Side-chain substitutions in a minibinder against a bacterial nucleotidyltransferase domain-containing protein

Target sequence: MDLKPEHRRIICDIFATHLPDREVRLFGSRATGTAKPNSDIDLVVMGDDPLPLTTMRILRDSFDDSDLPFQVDLVDWVETSEEFRKIIETTAIRLIPEEIRS

Starting binder, 89 residues: MLEEILEEVLEEIIEDERKNNIFYRQAEEFVESKKMTPADKAYIKRYFYRSFFYDMKEILMKRGFSAEEAERLARRFLKRYLEEYFERQ

Computed backbone of the complex, before any changes:
Amino acid sequence: MDLKPEHRRIICDIFATHLPDREVRLFGSRATGTAKPNSDIDLVVMGDDPLPLTTMRILRDSFDDSDLPFQVDLVDWVETSEEFRKIIETTAIRLIPEEIRS
Amino acid sequence: MLEEILEEVLEEIIEDERKNNIFYRQAEEFVESKKMTPADKAYIKRYFYRSFFYDMKEILMKRGFSAEEAERLARRFLKRYLEEYFERQ
Repeated sequence: MDLKPEHRRIICDIFATHLPDREVRLFGSRATGTAKPNSDIDLVVMGDDPLPLTTMRILRDSFDDSDLPFQVDLVDWVETSEEFRKIIETTAIRLIPEEIRS
Repeated sequence: MLEEILEEVLEEIIEDERKNNIFYRQAEEFVESKKMTPADKAYIKRYFYRSFFYDMKEILMKRGFSAEEAERLARRFLKRYLEEYFERQ
């Protein structure tokens, strides 16, 4: 995963504040290790129900106001097709909840 | 002539993405399968634009364009290219 620990923490804190109950996955070039220096951070919010538009706006505004040096592209899983979901799943890495290391 | 340069630069970028980025290859194959929903299309169009824009701007600057010119040319060219490309799909 091509995501610095400090950037990951910013993302996790924003989700903990505004959407603590959803699994979030990283996908795209940062998940495959092929990101370029200014590649976007591609995140998909997992779930069975669409996210409210107000929640999406709050999340996007929070990322824009944060210290992240990259844009975050948020995708709502339930709005994607099954075919595109297969593509996302091939490369996706669970970001939230964090992986347990004990 | 400028148009031909922009096309050549984009072809170099696309070849590099195909070689080095499995997600890009899968997304490109999916676009060409013509099975996208409107939401899929919107996301993939944004993804392609951002994937190509940075590289195109850098390559144009290395070829002697100012940062401002490179940005303007890349933006205008990519918006047109991607609109036409996704219209065919």

The site on the target combines a hydrophobic surface (Phe27, Val75, Phe84, Ile87) with acidic residues (Asp40, Asp42, Asp73) and loops bearing Lys36 and Ser81. Binder helix 2 lays Phe23 and Phe30 against target Phe84 and Ile87. From helix 3, binder Tyr43 rests on the hydrophobic surface and hydrogen-bonds to target Asp42, while binder Arg46 and Arg50 pair with target Asp73 and Asp40. The binder's own Asp40 hydrogen-bonds to target Ser81, and its Glu17 and Asp55 form salt bridges with target Lys36.

All structures and effects on binding here are computed predictions, presumably sensible but never measured.

1. F30S is predicted to destabilize the complex relative to the starting design, which serves as the reference. Binder Phe30 lies against target Glu83, Phe84 and Ile87, and with serine the binder cannot be placed reliably. A small polar side chain probably leaves this largely nonpolar patch uncovered.

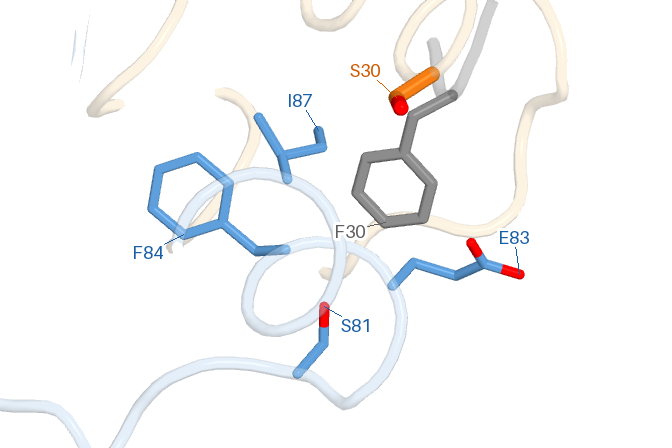
F30S beside target Glu83, Phe84 and Ile87, with the old side chain in gray, the new one in orange and target residues in blue. The close-ups each come from a single predicted structure, whose polar contacts are dashed; only those that persist from model to model count as bonds in the text.

2. F30L is expected to give a much stronger binder and becomes the reference. Leucine meets the same target residues as phenylalanine. Elsewhere, binder Lys35 gains a salt bridge to target Glu83, and binder Thr37 a hydrogen bond to the backbone of target Glu79. Binder Phe23 and Ile44 lose touch with target Phe84, as does binder Gln26 with target Thr90. The more compact leucine may cover the patch while letting the neighboring binder loop settle closer.

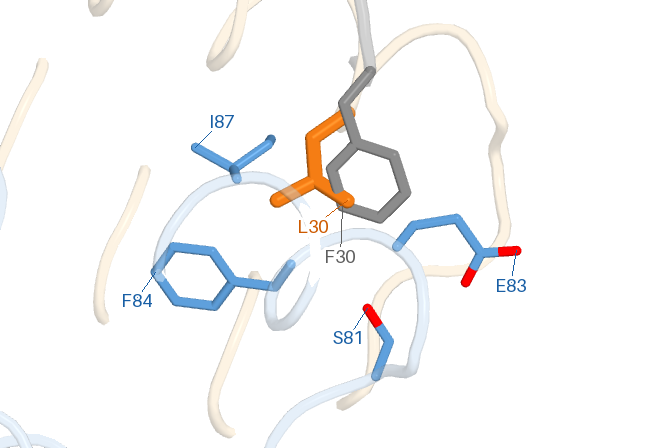
F30L beside target Ser81, Glu83, Phe84 and Ile87.

3. L30N, Y43V and D55E together are predicted to destabilize the complex greatly, and the reference stands. No dependable binding arrangement emerges. Asparagine makes binder position 30 polar, valine lacks the reach and hydroxyl with which Tyr43 engages target Asp42, and glutamate lengthens the partner of target Lys36. Their effects cannot be separated.

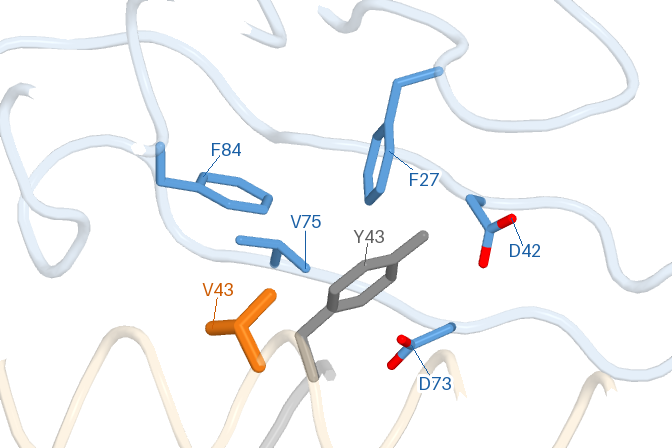
Y43V with target Phe27, Asp42, Asp73, Val75 and Phe84.

4. With Y24F, A27L and E87R, the variant is expected to be a stronger binder, and all three join F30L in the reference. Binder Ala27 has no lasting contact with the target, whereas leucine reaches target Phe84 from helix 2. Binder positions 24 and 87 make no consistent contact before or after. Extra burial of Phe84 is a plausible explanation, although A27L is not tested alone.

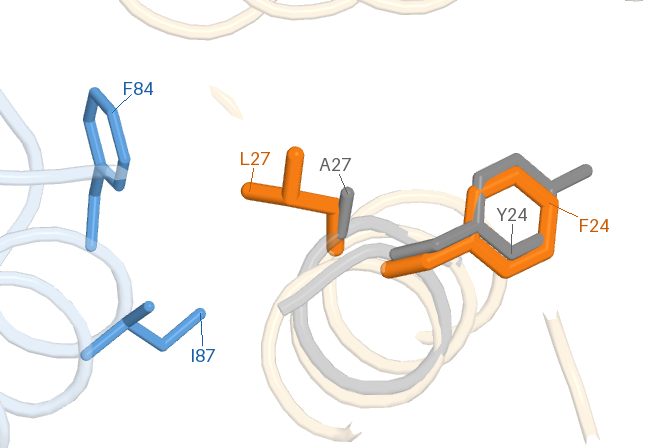
A27L and Y24F, shown with target Phe84 and Ile87.

5. Y54F leaves the predicted stability essentially unchanged and is not kept. Binder Tyr54 lies along target Lys36, Pro37 and Asn38, while phenylalanine meets only Asn38. The hydroxyl and the wider loop contact therefore seem to add little.

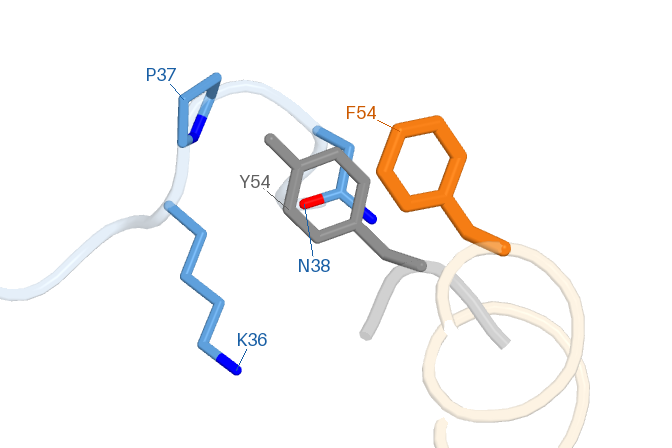
Y54F beside target Lys36, Pro37 and Asn38.

6. F23L, Y43F and D55Q are expected to make a weaker binder, so the reference stays. Binder Phe23 covers target Phe27, Gly28 and Ile87, but leucine only grazes the last two. Binder Phe43 keeps the tyrosine's packing without its hydrogen bond to target Asp42, and neutral Gln55 gives up the salt bridge to target Lys36. Any of these losses could contribute.

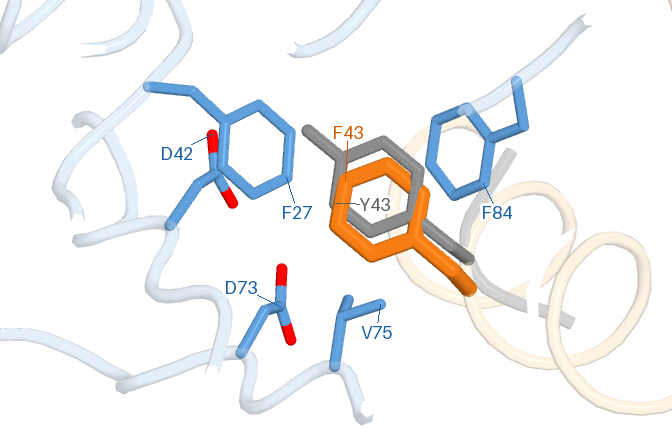
Y43F with target Phe27, Asp42, Asp73, Val75 and Phe84.

7. Combining L30Y, Y49F and Y54F is predicted to destabilize the complex severely. Binder Tyr30 hydrogen-bonds to target Ser81 but loses leucine's contact with Phe84. Binder Thr37 and Ala39 let go of the target loop around Glu79, although binder Gln26 gains a hydrogen bond to target Thr90. Binder position 49 makes no lasting contact, and Y54F alone is about neutral, so suspicion falls on the bulky ring at position 30.

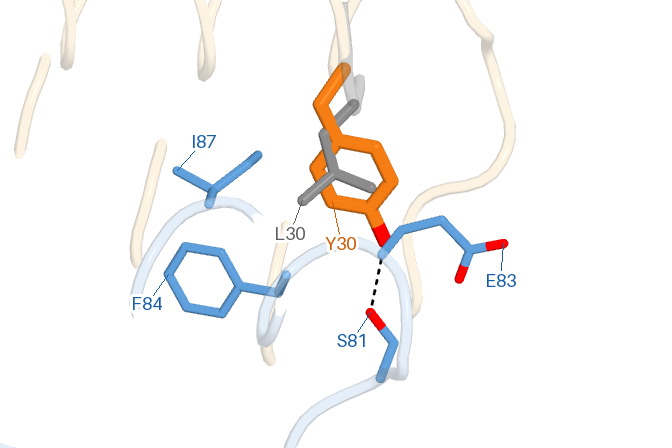
L30Y beside target Ser81, Glu83, Phe84 and Ile87.

8. The variant with L30W, Y43N and R50Y is expected to be a much weaker binder. Its position on the target is uncertain, so the new contacts cannot be read. Tryptophan may crowd the space that leucine fills, asparagine removes the ring at binder position 43, and tyrosine lacks the charge that pairs binder Arg50 with target Asp40 and Asp73.

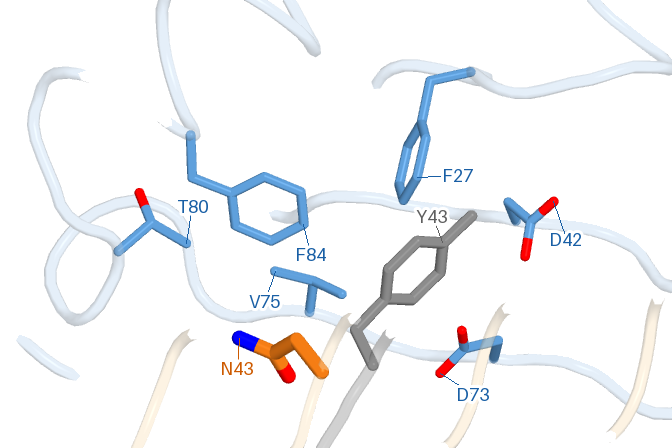
Y43N with target Phe27, Asp42, Asp73, Val75 and Phe84.

9. E17A, N20D and L30F are predicted to destabilize the complex greatly. Binder Ala17 loses the salt bridge to target Lys36, while binder position 20 only brushes target Thr34 with either side chain. Binder Phe30 keeps leucine's neighbors, but the hydrogen bond from binder Thr37 to target Glu79 disappears. Both the lost charge pair and the larger ring could matter.

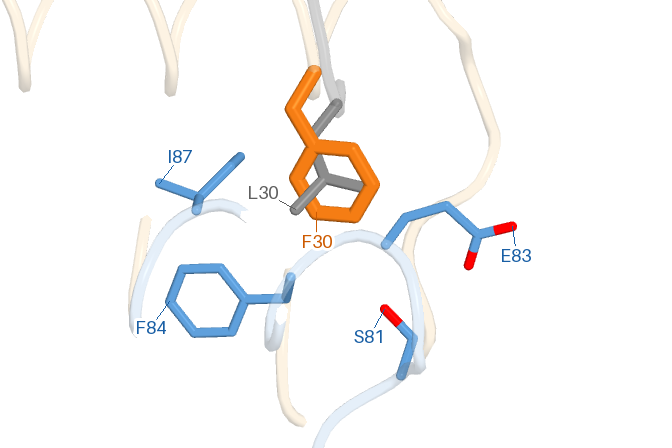
L30F beside target Ser81, Glu83, Phe84 and Ile87.

10. L30M alone is expected to give a far weaker binder. Methionine touches target Glu83, Phe84 and Ile87 just as leucine does, so the contacts do not explain the drop. Leucine's branched shape may fit better than a flexible, unbranched chain of similar size.

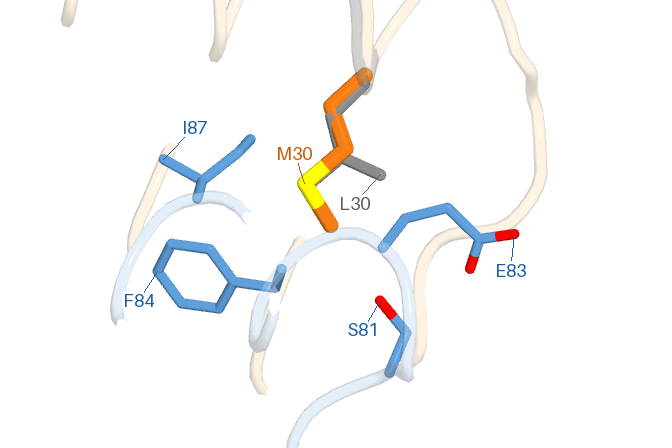
L30M beside target Ser81, Glu83, Phe84 and Ile87.

11. For D40E, Y43R and D55P, the prediction is a strongly destabilized complex. Binder Glu40 preserves the hydrogen bonds to target Ser81. Binder Arg43 gains a salt bridge to target Asp73, but loses target Phe27 and Asp42 and approaches the like charge of target Arg60. Proline removes the salt bridge to target Lys36 and may distort helix 3. Binder Thr37 and Ala39 also lose their loop contacts, while binder Ile22 picks up target Thr32.

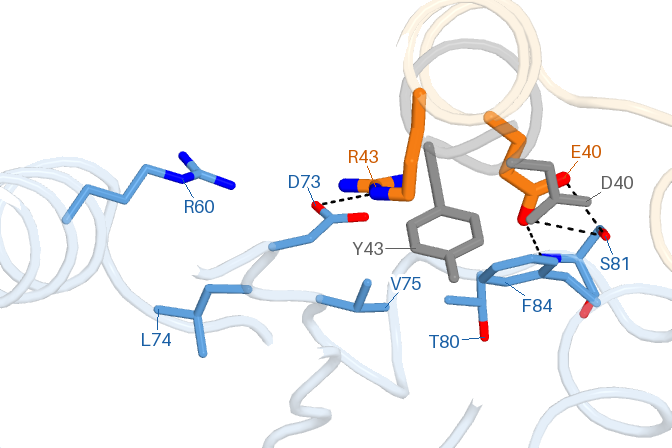
Y43R and D40E with target Arg60, Asp73, Val75, Ser81 and Phe84.

12. Y43N, R46A and S51R are expected to yield a much weaker binder, with no trustworthy placement on the target. In the reference, binder Tyr43 spans the hydrophobic surface, binder Arg46 pairs with target Asp73, and binder Ser51 hydrogen-bonds to target Lys36. The substitutions probably undermine helix 3's hold at several points, and arginine could repel that lysine.

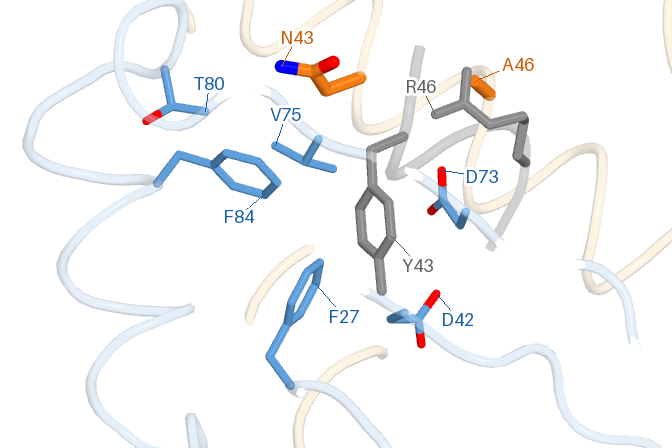
Y43N and R46A with target Phe27, Asp42, Asp73, Val75 and Phe84.

13. Together, L27V, Y43R and D55W are predicted to destabilize the complex severely. The shorter binder Val27 loses target Phe84 and only skims Ile87. Binder Arg43 retains just Phe84 of the tyrosine's partners, and binder Trp55 rests on target Lys36 with no charge to pair with it. The binder also loses its backbone-directed hydrogen bonds to target Glu79 and Ser81, so no single cause stands out.

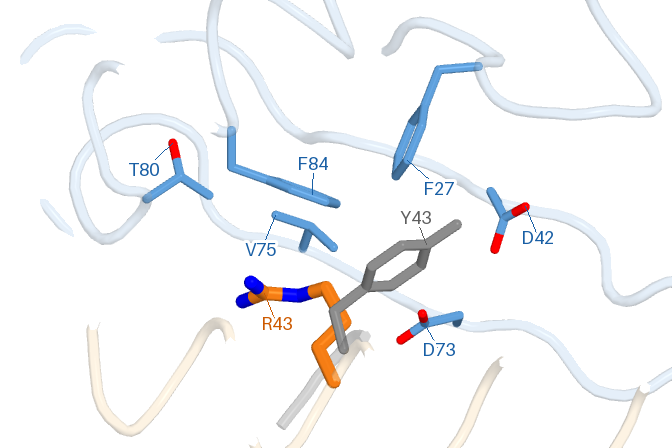
Y43R with target Phe27, Asp42, Asp73, Val75 and Phe84.

14. L30F by itself is expected to make a far weaker binder, mirroring variant 2. The ring still meets target Glu83, Phe84 and Ile87. However, binder Thr37 and Ala39 lose target Glu79, and binder Tyr43 no longer packs against target Asp42, while binder Ile22 gains target Thr32. Phenylalanine seems to shift how the binder sits. This substitution could also account for variant 9, leaving the effects of E17A and N20D unresolved.

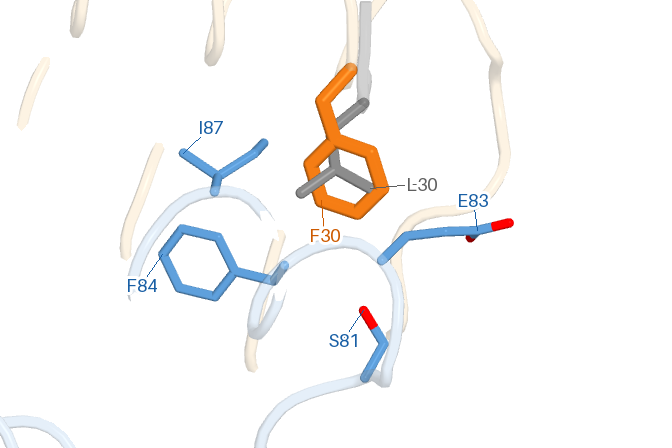
L30F with target Ser81, Glu83, Phe84 and Ile87.

15. T37S, Y43Q and Y54G are predicted to destabilize the complex greatly, and the binding arrangement becomes uncertain. Serine trims the binder threonine that contacts target Glu79 and Ser81, and glutamine removes the ring at position 43. Glycine leaves no side chain to meet the target's Lys36 loop and may loosen helix 3.

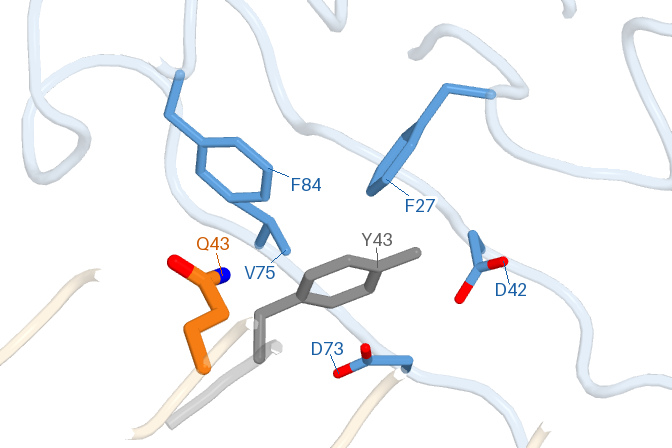
Y43Q with target Phe27, Asp42, Asp73, Val75 and Phe84.

16. The variant carrying T37S, D40E and Y43Q is expected to be a much weaker binder. Binder Glu40 again keeps the aspartate's contacts, but binder Ser37 makes no lasting contact and Ala39 loses target Glu79. Binder Gln43 loses target Phe27 and Asp42 and only grazes Asp73, Val75 and Phe84. The contacts point toward positions 37 and 43, though neither is isolated.

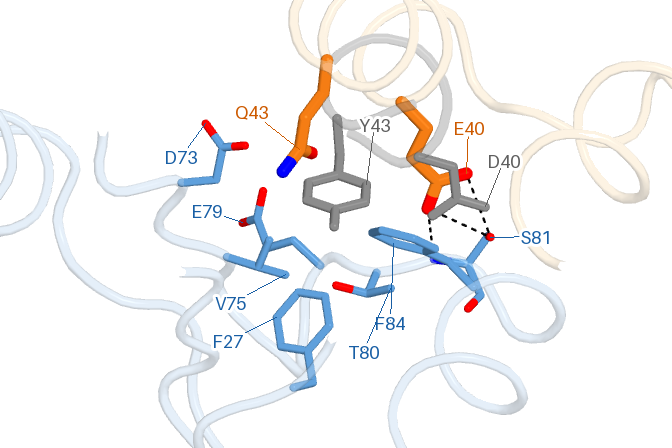
Y43Q and D40E with target Phe27, Asp73, Val75, Glu79, Ser81 and Phe84.

The best design overall is variant 4, which carries Y24F, A27L, F30L and E87R. It is expected to be a far stronger binder than the starting design, and its interface is predicted with confidence.

Final binder: MLEEILEEVLEEIIEDERKNNIFFRQLEELVESKKMTPADKAYIKRYFYRSFFYDMKEILMKRGFSAEEAERLARRFLKRYLEEYFRRQ

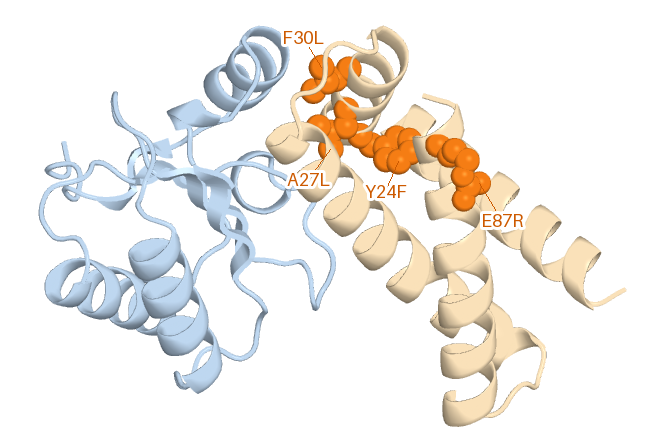
The final complex, with the target in pale blue, the binder in pale orange and side chains that differ from the start as orange spheres.

The predictions favor closely fitted hydrophobic cover of target Phe84 and Ile87. The clearest preference is leucine at binder position 30, where phenylalanine and methionine each fare far worse, and serine falls below phenylalanine. Binder Phe23 and Leu27 extend this cover, though the evidence for them comes from combined substitutions.

On helix 3, the predictions favor keeping binder Tyr43, with its ring on the hydrophobic surface and its hydroxyl at target Asp42. Every variant that replaces it fares worse, always with other substitutions present. The favored design also has binder Arg46 and Arg50 facing the target's aspartates, binder Glu17, Ser51 and Asp55 around target Lys36, and binder Thr37 and Asp40 hydrogen-bonded to the target loop from Glu79 to Ser81. The hydroxyl of binder Tyr54 appears dispensable. The changes to avoid are aromatic, polar or unbranched side chains at position 30, nonaromatic ones at position 43, and probably any that pull the binder away from the target's Glu79 loop.